# Reading a minibinder interface, design by design

The target is a DUF2835 domain-containing protein from Gammaproteobacteria, possibly a single domain of it: MQRIYRFRLELSPEQCLGYYQGIIQYVLVQAESGERVQLRAENFRAFITHNGLSGRFELTTTQHGKFVALKKIN

The starting binder is an 88-residue minibinder: MSEEEREFLRRAARLILRAARELGVEIPWSSPEEVFEELEERARKPGLGYETTPEGVGVVMEVPQGVFVVSDRGVRFLPREDIVVVEN

Predicted complex (target, then binder):
Amino acid sequence: MQRIYRFRLELSPEQCLGYYQGIIQYVLVQAESGERVQLRAENFRAFITHNGLSGRFELTTTQHGKFVALKKIN
Amino acid sequence: MSEEEREFLRRAARLILRAARELGVEIPWSSPEEVFEELEERARKPGLGYETTPEGVGVVMEVPQGVFVVSDRGVRFLPREDIVVVEN
Repeated sequence: MQRIYRFRLELSPEQCLGYYQGIIQYVLVQAESGERVQLRAENFRAFITHNGLSGRFELTTTQHGKFVALKKIN
Repeated sequence: MSEEEREFLRRAARLILRAARELGVEIPWSSPEEVFEELEERARKPGLGYETTPEGVGVVMEVPQGVFVVSDRGVRFLPREDIVVVEN
């Protein structure tokens, strides 16, 4: 069985600079269902642009908290 | 670091120290200056975290018992057990 978390992120280009240089290792988000979720910043790499990181996301994990997938939803 | 960012971290340091004392969370820093120095050092190194929420962006200070989150709304402490850690 899998777990699904939905959340929004809004990070400026300056805040995202650390992902490219390895400065920021983790992102702590609050899921829309209320949970606090910590995941590795590298999981957002495909979504970062020169305008930063912005949008609503859906995280899928195993029931034991292993990363399965991350996708941007609008 | 800009002076605005430095002033934010000084405020964050005071709030974290007060919150730790009120909640009984033991930390190795005993003055606002020591907490500020730690926040400033973490801001230069890998491992500084950010919390994003619909209300805004906060600076995260992780300690073994959980995390302090400071934003323009103030300080919160999230116990380690209340955080879902996702492993790759």

The site includes target strands carrying Leu28, Arg36 and Gln38, along with neighbouring loops and helices. The binder's first strand makes backbone hydrogen bonds with target Leu28, and its fifth strand does so with target Arg36 and Gln38.

All structures and binding effects described here are computed predictions, not laboratory measurements. Each design is compared with its parent, the best design so far. Replacements are always in the binder, and target residues are identified as such.

## 1. p.Ile83Val

Q: Is predicted binding diminished in the p.Ile83Val design?

A: No, it is about the same, and the parent stays. Either side chain at this loop position only grazes target Leu28, Arg36 and Gln38, so the lost methyl group probably matters little. The pose shifts, bringing binder Glu5, Leu9 and Ala43 against target Ile23 without net benefit.

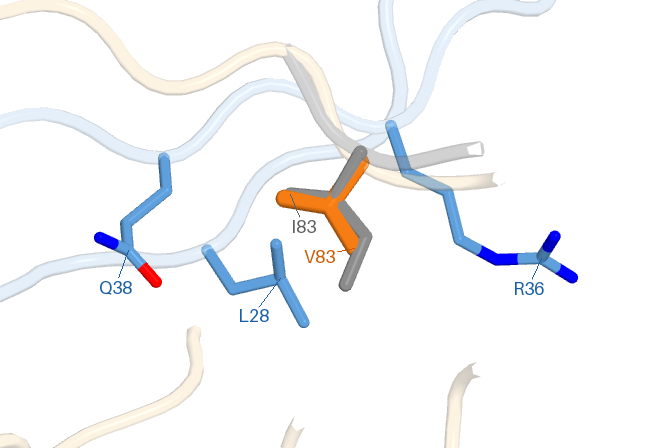
The p.Ile83Val replacement, with the old side chain gray, the new one orange, and target Leu28, Arg36 and Gln38 blue. Only one of the repeated predictions is pictured each time, with dashes for its possible hydrogen bonds; only those that persist from model to model count as bonds in the text.

## 2. p.Asp82Leu

Q: Where does p.Asp82Leu stand relative to the parent in predicted binding?

A: Behind it, so the parent stays. Binder Asp82 sits in a loop, lightly touching target Arg36. Leucine may forfeit a weak charge attraction, but its pose is too uncertain to confirm this.

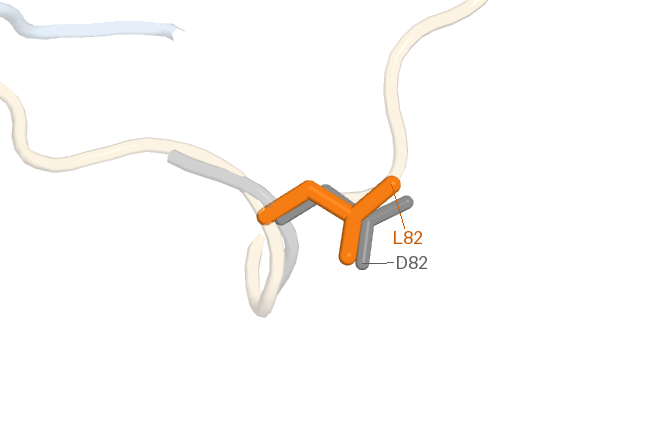
The p.Asp82Leu design laid onto the parent's pose.

## 3. p.Lys45Arg, p.Tyr50Arg and p.Val57Phe

Q: How do p.Lys45Arg, p.Tyr50Arg and p.Val57Phe together affect the computed favourability of binding?

A: It goes down, and none is kept. In the binder's first strand, Tyr50 packs against target Gln15 and Ile24 and pairs its backbone with target Leu28; arginine keeps only glancing contacts. Phe57, in the second strand, adds target Ile24 to its contact with target Gln15, while helical position 45 loses a faint touch on target Ile23. The salt bridge from binder Glu51 to target Arg36 also disappears. Disrupted strand pairing is a plausible cause, though no replacement is isolated.

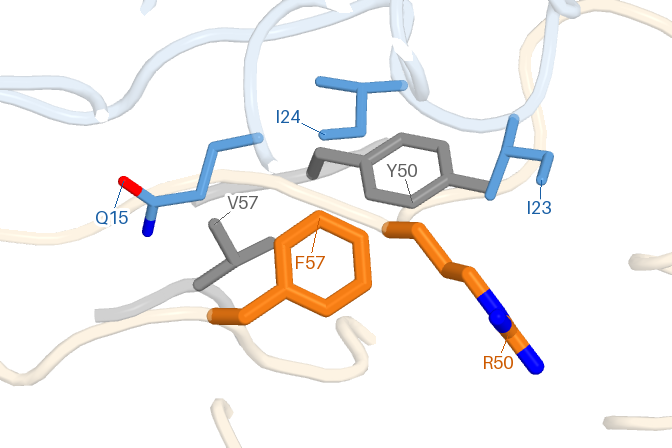
The p.Tyr50Arg and p.Val57Phe replacements near target Gln15, Ile23 and Ile24, with the parent laid onto the new pose.

## 4. p.Arg80Ile

Q: What does p.Arg80Ile do to the modelled interaction?

A: Nothing notable, and the parent stays. This loop position gives up a marginal contact with target Gln38, which gains a hydrogen bond from binder Glu62. The arginine appears dispensable.

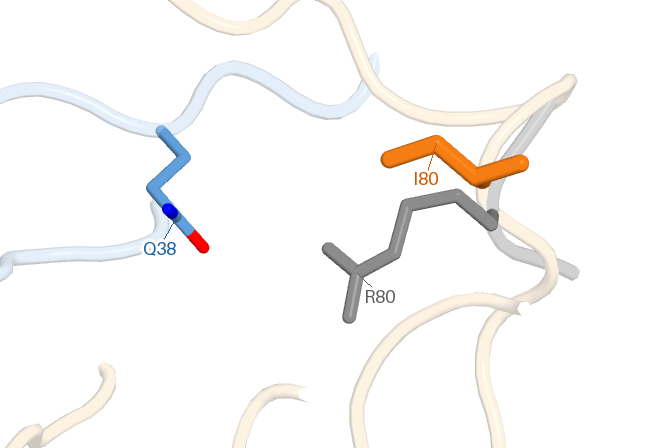
The p.Arg80Ile replacement with target Gln38.

## 5. p.Leu78Trp

Q: Does p.Leu78Trp diminish predicted binding?

A: No, it is roughly unchanged, and the parent stays. Leu78, in the binder's fourth strand, rests against target Arg36; the larger tryptophan also reaches target Leu28. Target Arg36 loses both its salt bridge with binder Glu51 and its like-charge neighbour, binder Arg76, so gains and losses may cancel.

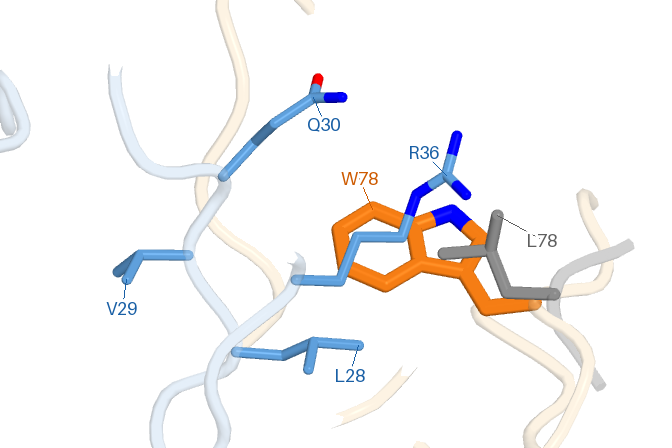
The p.Leu78Trp replacement with target Leu28, Val29, Gln30 and Arg36.

## 6. p.Tyr50Glu, p.Arg76Met and p.Glu87Gly

Q: Where do p.Tyr50Glu, p.Arg76Met and p.Glu87Gly leave predicted binding?

A: Far behind the parent's, so all are dropped. In the parent, Tyr50 lies against target Gln15 and Ile24, Arg76 sits near target Arg36, and the Glu87 backbone bonds to target Gly65 and Phe67. No reliable new pose emerges. A charge beside nonpolar target Ile24 or a flexible glycine in the tail could be costly, but their effects cannot be separated.

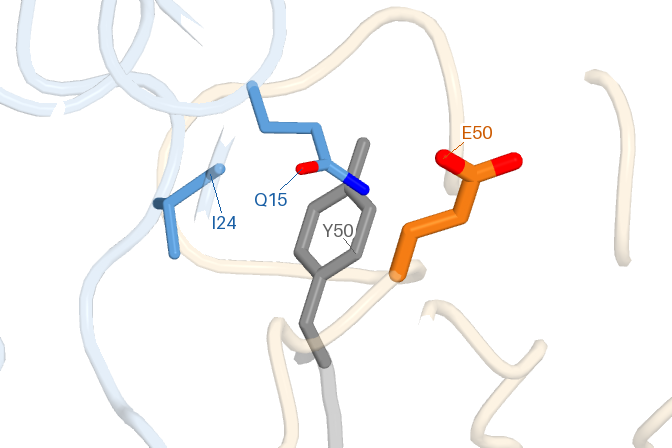
The p.Tyr50Glu replacement laid onto the parent's pose, with target Gln15 and Ile24.

## 7. p.Thr52Ile

Q: How does p.Thr52Ile affect the computed favourability of binding?

A: It goes up greatly, and this design becomes the parent. Thr52, in the binder's first strand, contacts target Leu9 and Leu11 and pairs its backbone with target Leu28. Isoleucine preserves all this and adds target Val27. It shares threonine's strand-friendly branching but has no hydroxyl, which probably suits this hydrophobic patch better.

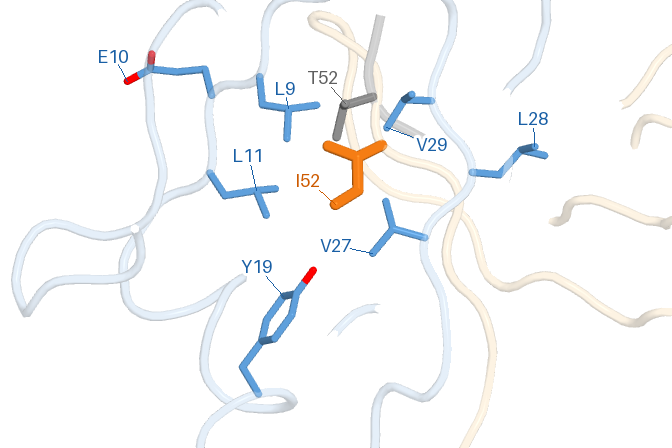
The p.Thr52Ile replacement with target Leu9, Leu11, Val27 and Leu28.

## 8. p.Ile52Tyr

Q: What does p.Ile52Tyr do to the modelled interaction?

A: It loosens it greatly, so Ile52 stays. Tyrosine retains isoleucine's contacts and adds target Ile24, while binder Val60 leaves target Tyr26. These contacts hardly explain so large a loss; a bulky ring with a hydroxyl may fit the patch poorly.

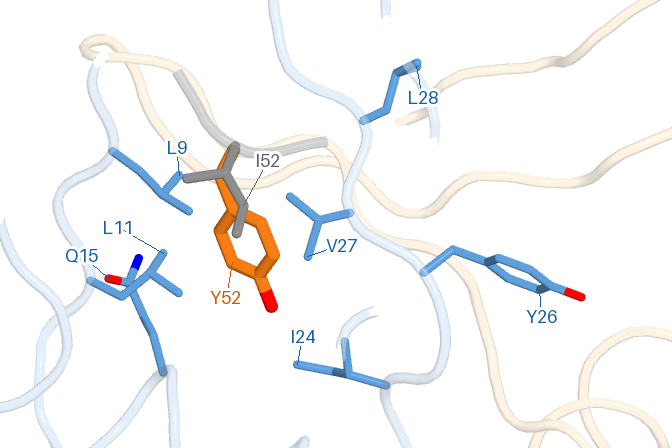
The p.Ile52Tyr replacement with target Leu9, Leu11, Ile24 and Val27.

## 9. p.Glu51Leu

Q: Is predicted binding diminished by p.Glu51Leu?

A: Yes, severely, so binder Glu51 stays. This first-strand glutamate lies against target Leu28 and forms a salt bridge with target Arg36. Leucine contacts target Tyr26, Val27 and Leu28 but cannot pair charges. Backbone bonds from binder Leu48 to target Gln25 and binder Tyr50 to target Leu28 also vanish. Extra nonpolar contact apparently cannot repay these losses.

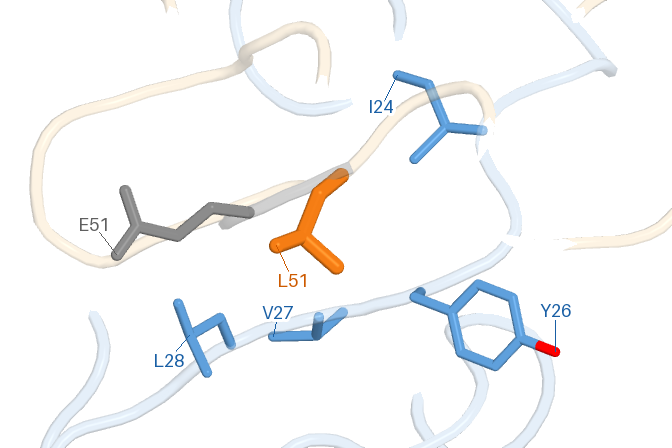
The p.Glu51Leu replacement near target Tyr26, Val27 and Leu28, with the parent laid onto the new pose.

## 10. p.Arg76Val

Q: Where does p.Arg76Val stand in predicted binding?

A: Behind the parent, which stays. Arg76, in the binder's fourth strand, is close to the likewise positive target Arg36, whereas valine makes no consistent target contact. Relieving repulsion might be expected to help, but binder Leu48 loses its backbone pairing with target Gln25, and binder Val60 its packing with target Tyr26. The arginine may support the interface indirectly.

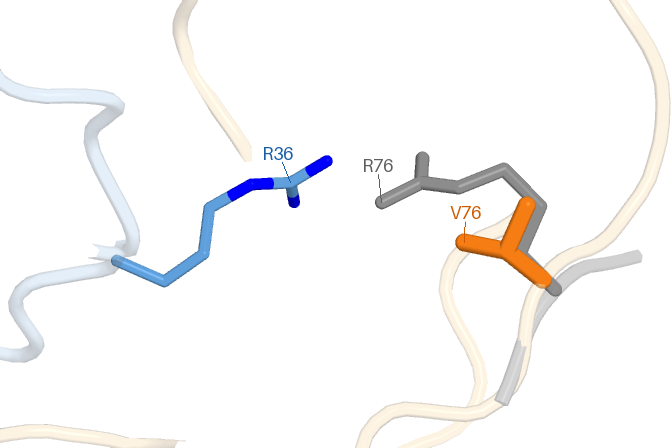
The p.Arg76Val replacement with target Arg36.

## 11. p.Val86Arg

Q: How does the computed favourability of binding respond to p.Val86Arg?

A: It falls sharply, and the parent stays. Val86, in the binder's fifth strand, nestles against target Leu39, Thr61 and Phe67 and pairs its backbone with target Gln38. Arginine merely brushes that glutamine. Binder Val84 and Glu87 lose backbone bonds too, despite new packing by binder Ile83 and Val84. A long, charged side chain seems unable to occupy this largely nonpolar pocket.

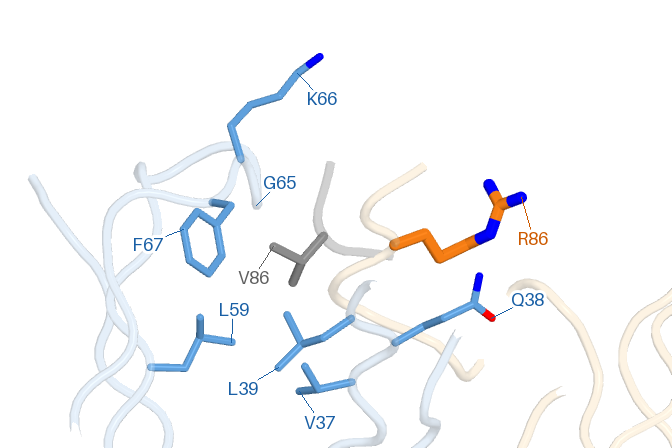
The p.Val86Arg replacement with target Gln38, Leu39 and Phe67.

## 12. p.Glu5Leu, p.Tyr50Ile and p.Leu78Ile

Q: What do p.Glu5Leu, p.Tyr50Ile and p.Leu78Ile do to the modelled interaction?

A: They tighten it, and all pass into the new parent. Binder Ile50 keeps tyrosine's contact with target Ile24 and backbone bonds to target Tyr26 and Leu28, adding packing against target Val27. Leu5, in the binder's first helix, just reaches target Ile23, where glutamate has no stable contact. Position 78 still rests on target Arg36, and binder Glu62 gains a hydrogen bond to target Gln38. Better hydrophobic fit is plausible, but the credit belongs to the combination.

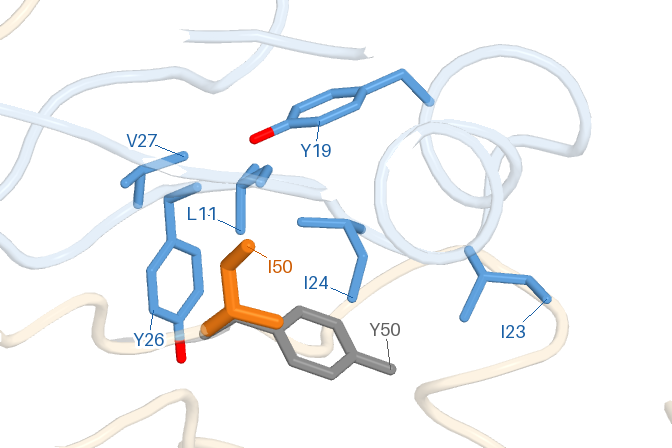
The p.Tyr50Ile replacement with target Tyr19, Ile24, Tyr26 and Val27.

## 13. p.Val59Leu

Q: Is predicted binding diminished in the p.Val59Leu design?

A: No, it is enhanced, and this becomes the parent. Valine at this second-strand position has no regular target contact, while the longer leucine skims target Ile24. Binder Leu5 and Ala43 now pack against target Ile23, and the binder's Val60 backbone hydrogen-bonds to target Tyr26. The benefit may come mainly from how these other residues settle.

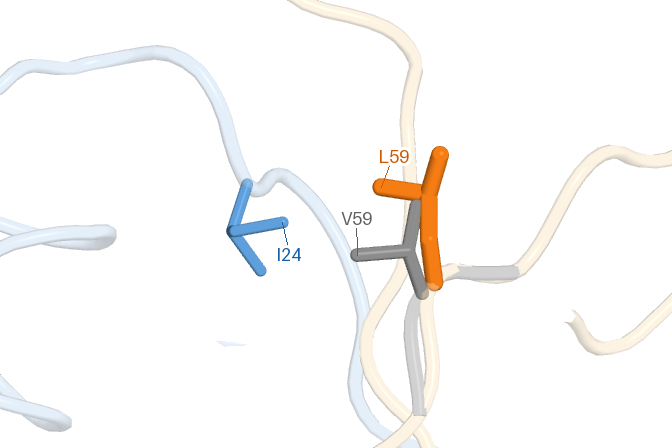
The p.Val59Leu replacement with target Ile24.

## 14. p.Ile50Phe

Q: Where does p.Ile50Phe stand against the parent in predicted binding?

A: Behind, so binder Ile50 stays. Isoleucine now contacts target Tyr19, Ile24 and Val27. Phenylalanine keeps the backbone pairing but packs only against target Ile24, and binder Val60 and Glu62 lose interactions with target Tyr26. A flat ring seems to fit less well than a branched side chain.

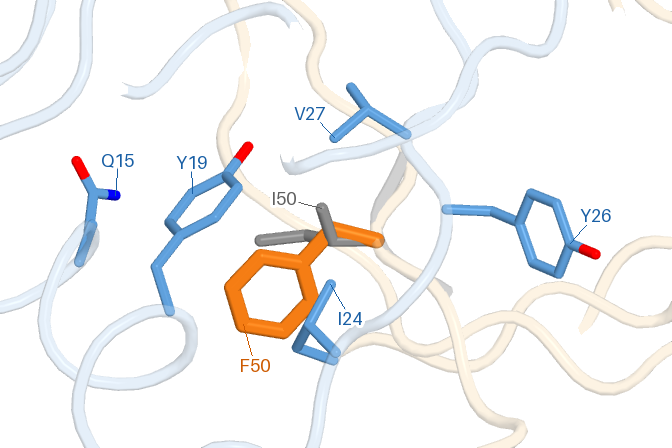
The p.Ile50Phe replacement with target Tyr19, Ile24 and Val27.

## 15. p.Glu51Arg, p.Val57Met and p.Glu87Arg

Q: How do p.Glu51Arg, p.Val57Met and p.Glu87Arg affect the computed favourability of binding?

A: It drops steeply, and none is kept. Position 51 moves from target Leu28 to target Tyr26 and Gln38. Position 57 trades light contact with target Leu11 and Gln15 for packing against target Ile24. Binder Arg87 keeps its backbone pairing and adds a hydrogen bond to the backbone of target His64. Elsewhere, contacts with target Ile23 and Tyr26 are lost. Added positive charge may suit this arginine-bearing site poorly, though no single replacement can be blamed.

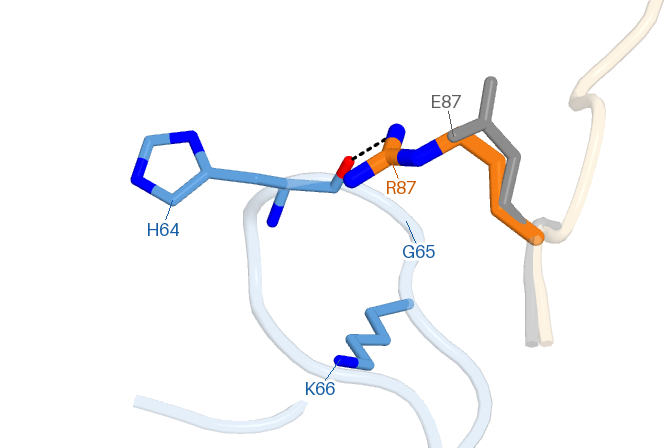
The p.Glu87Arg replacement with target His64, Gly65 and Lys66.

## 16. p.Val84Asp

Q: What does p.Val84Asp do to the modelled interaction?

A: The interaction holds about level, and the parent stays. This fifth-strand position keeps its backbone bonds to target Arg36 and Gln38. Aspartate gives up packing against target Val37 for a salt bridge with target Arg3 and a hydrogen bond and packing with target Tyr5. These gains may offset both that loss and weakened contact with target Tyr26 elsewhere.

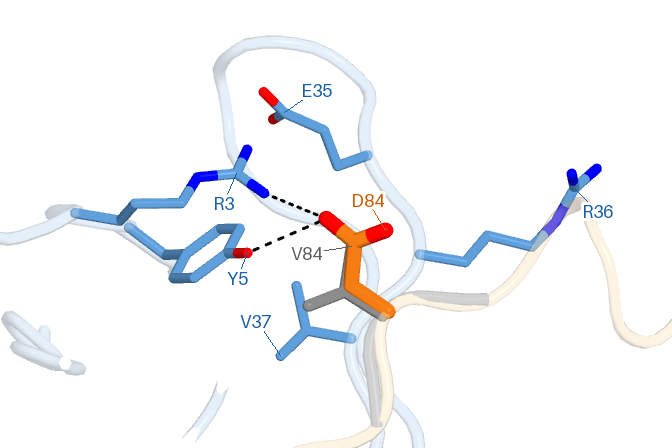
The p.Val84Asp replacement with target Arg3, Tyr5 and Val37.

## 17. p.Ile50Val, p.Glu51Arg and p.Ile83Leu

Q: Where do p.Ile50Val, p.Glu51Arg and p.Ile83Leu leave predicted binding?

A: Far behind the parent's, so none is kept. The smaller binder Val50 retains target Ile24 but loses target Tyr19, Val27 and the backbone pairing. Binder Arg51 adds contacts with target Tyr26 and Gln38, and binder Leu83 settles against target Arg36, while binder Val60 and Glu62 leave target Tyr26. A poorly seated first strand is a likely cause, although the individual contributions are unresolved.

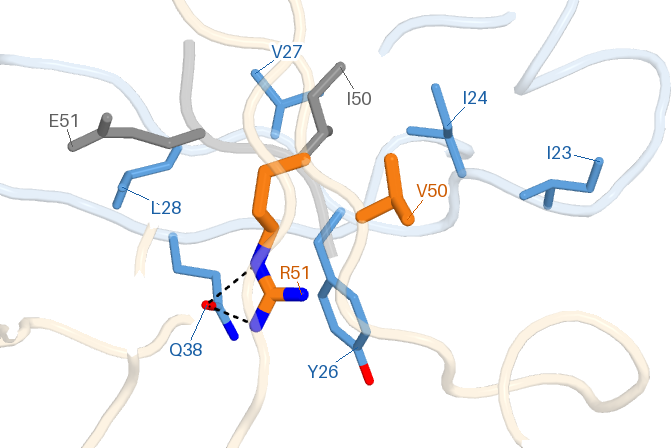
The p.Ile50Val and p.Glu51Arg replacements near target Ile24, Tyr26, Leu28 and Gln38, with the parent laid onto the new pose.

## What the predictions favour

Design 13 is best overall, with a confidently modelled interface and predicted binding far better than the start. It carries p.Glu5Leu, p.Tyr50Ile, p.Thr52Ile, p.Val59Leu and p.Leu78Ile: MSEELREFLRRAARLILRAARELGVEIPWSSPEEVFEELEERARKPGLGIEITPEGVGLVMEVPQGVFVVSDRGVRFIPREDIVVVEN

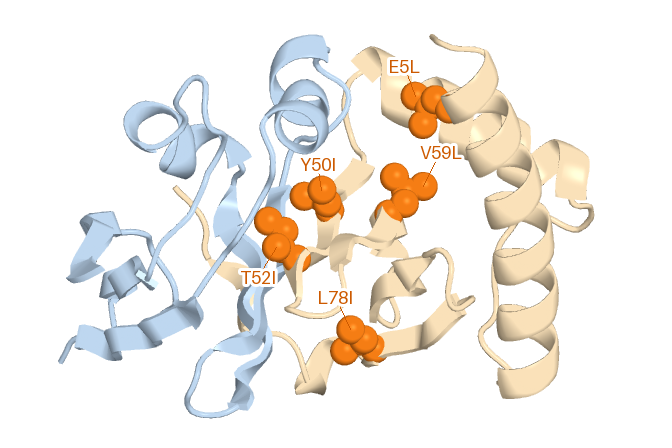
The final complex, with the target pale blue, the binder pale orange, and side chains that differ from the start as orange spheres.

The predictions favour backbone pairing through the binder's first and fifth strands, supported by branched hydrophobic side chains. Binder Ile52 meets target Leu9, Leu11 and Val27; binder Ile50 meets target Tyr19, Ile24 and Val27; and binder Val86 meets target Leu39, Thr61 and Phe67. Leucine at 59 appears to help seat the binder around target Ile23 and Ile24.

They also favour keeping binder Glu51, Arg76 and Asp82, where nonpolar replacements fare worse. Binder positions 78, 80, 83 and 84 tolerate the single replacements tried. The changes to avoid are aromatic rings in place of isoleucine at 50 or 52, arginine at 86, and extra side-chain contact gained at the expense of strand pairing.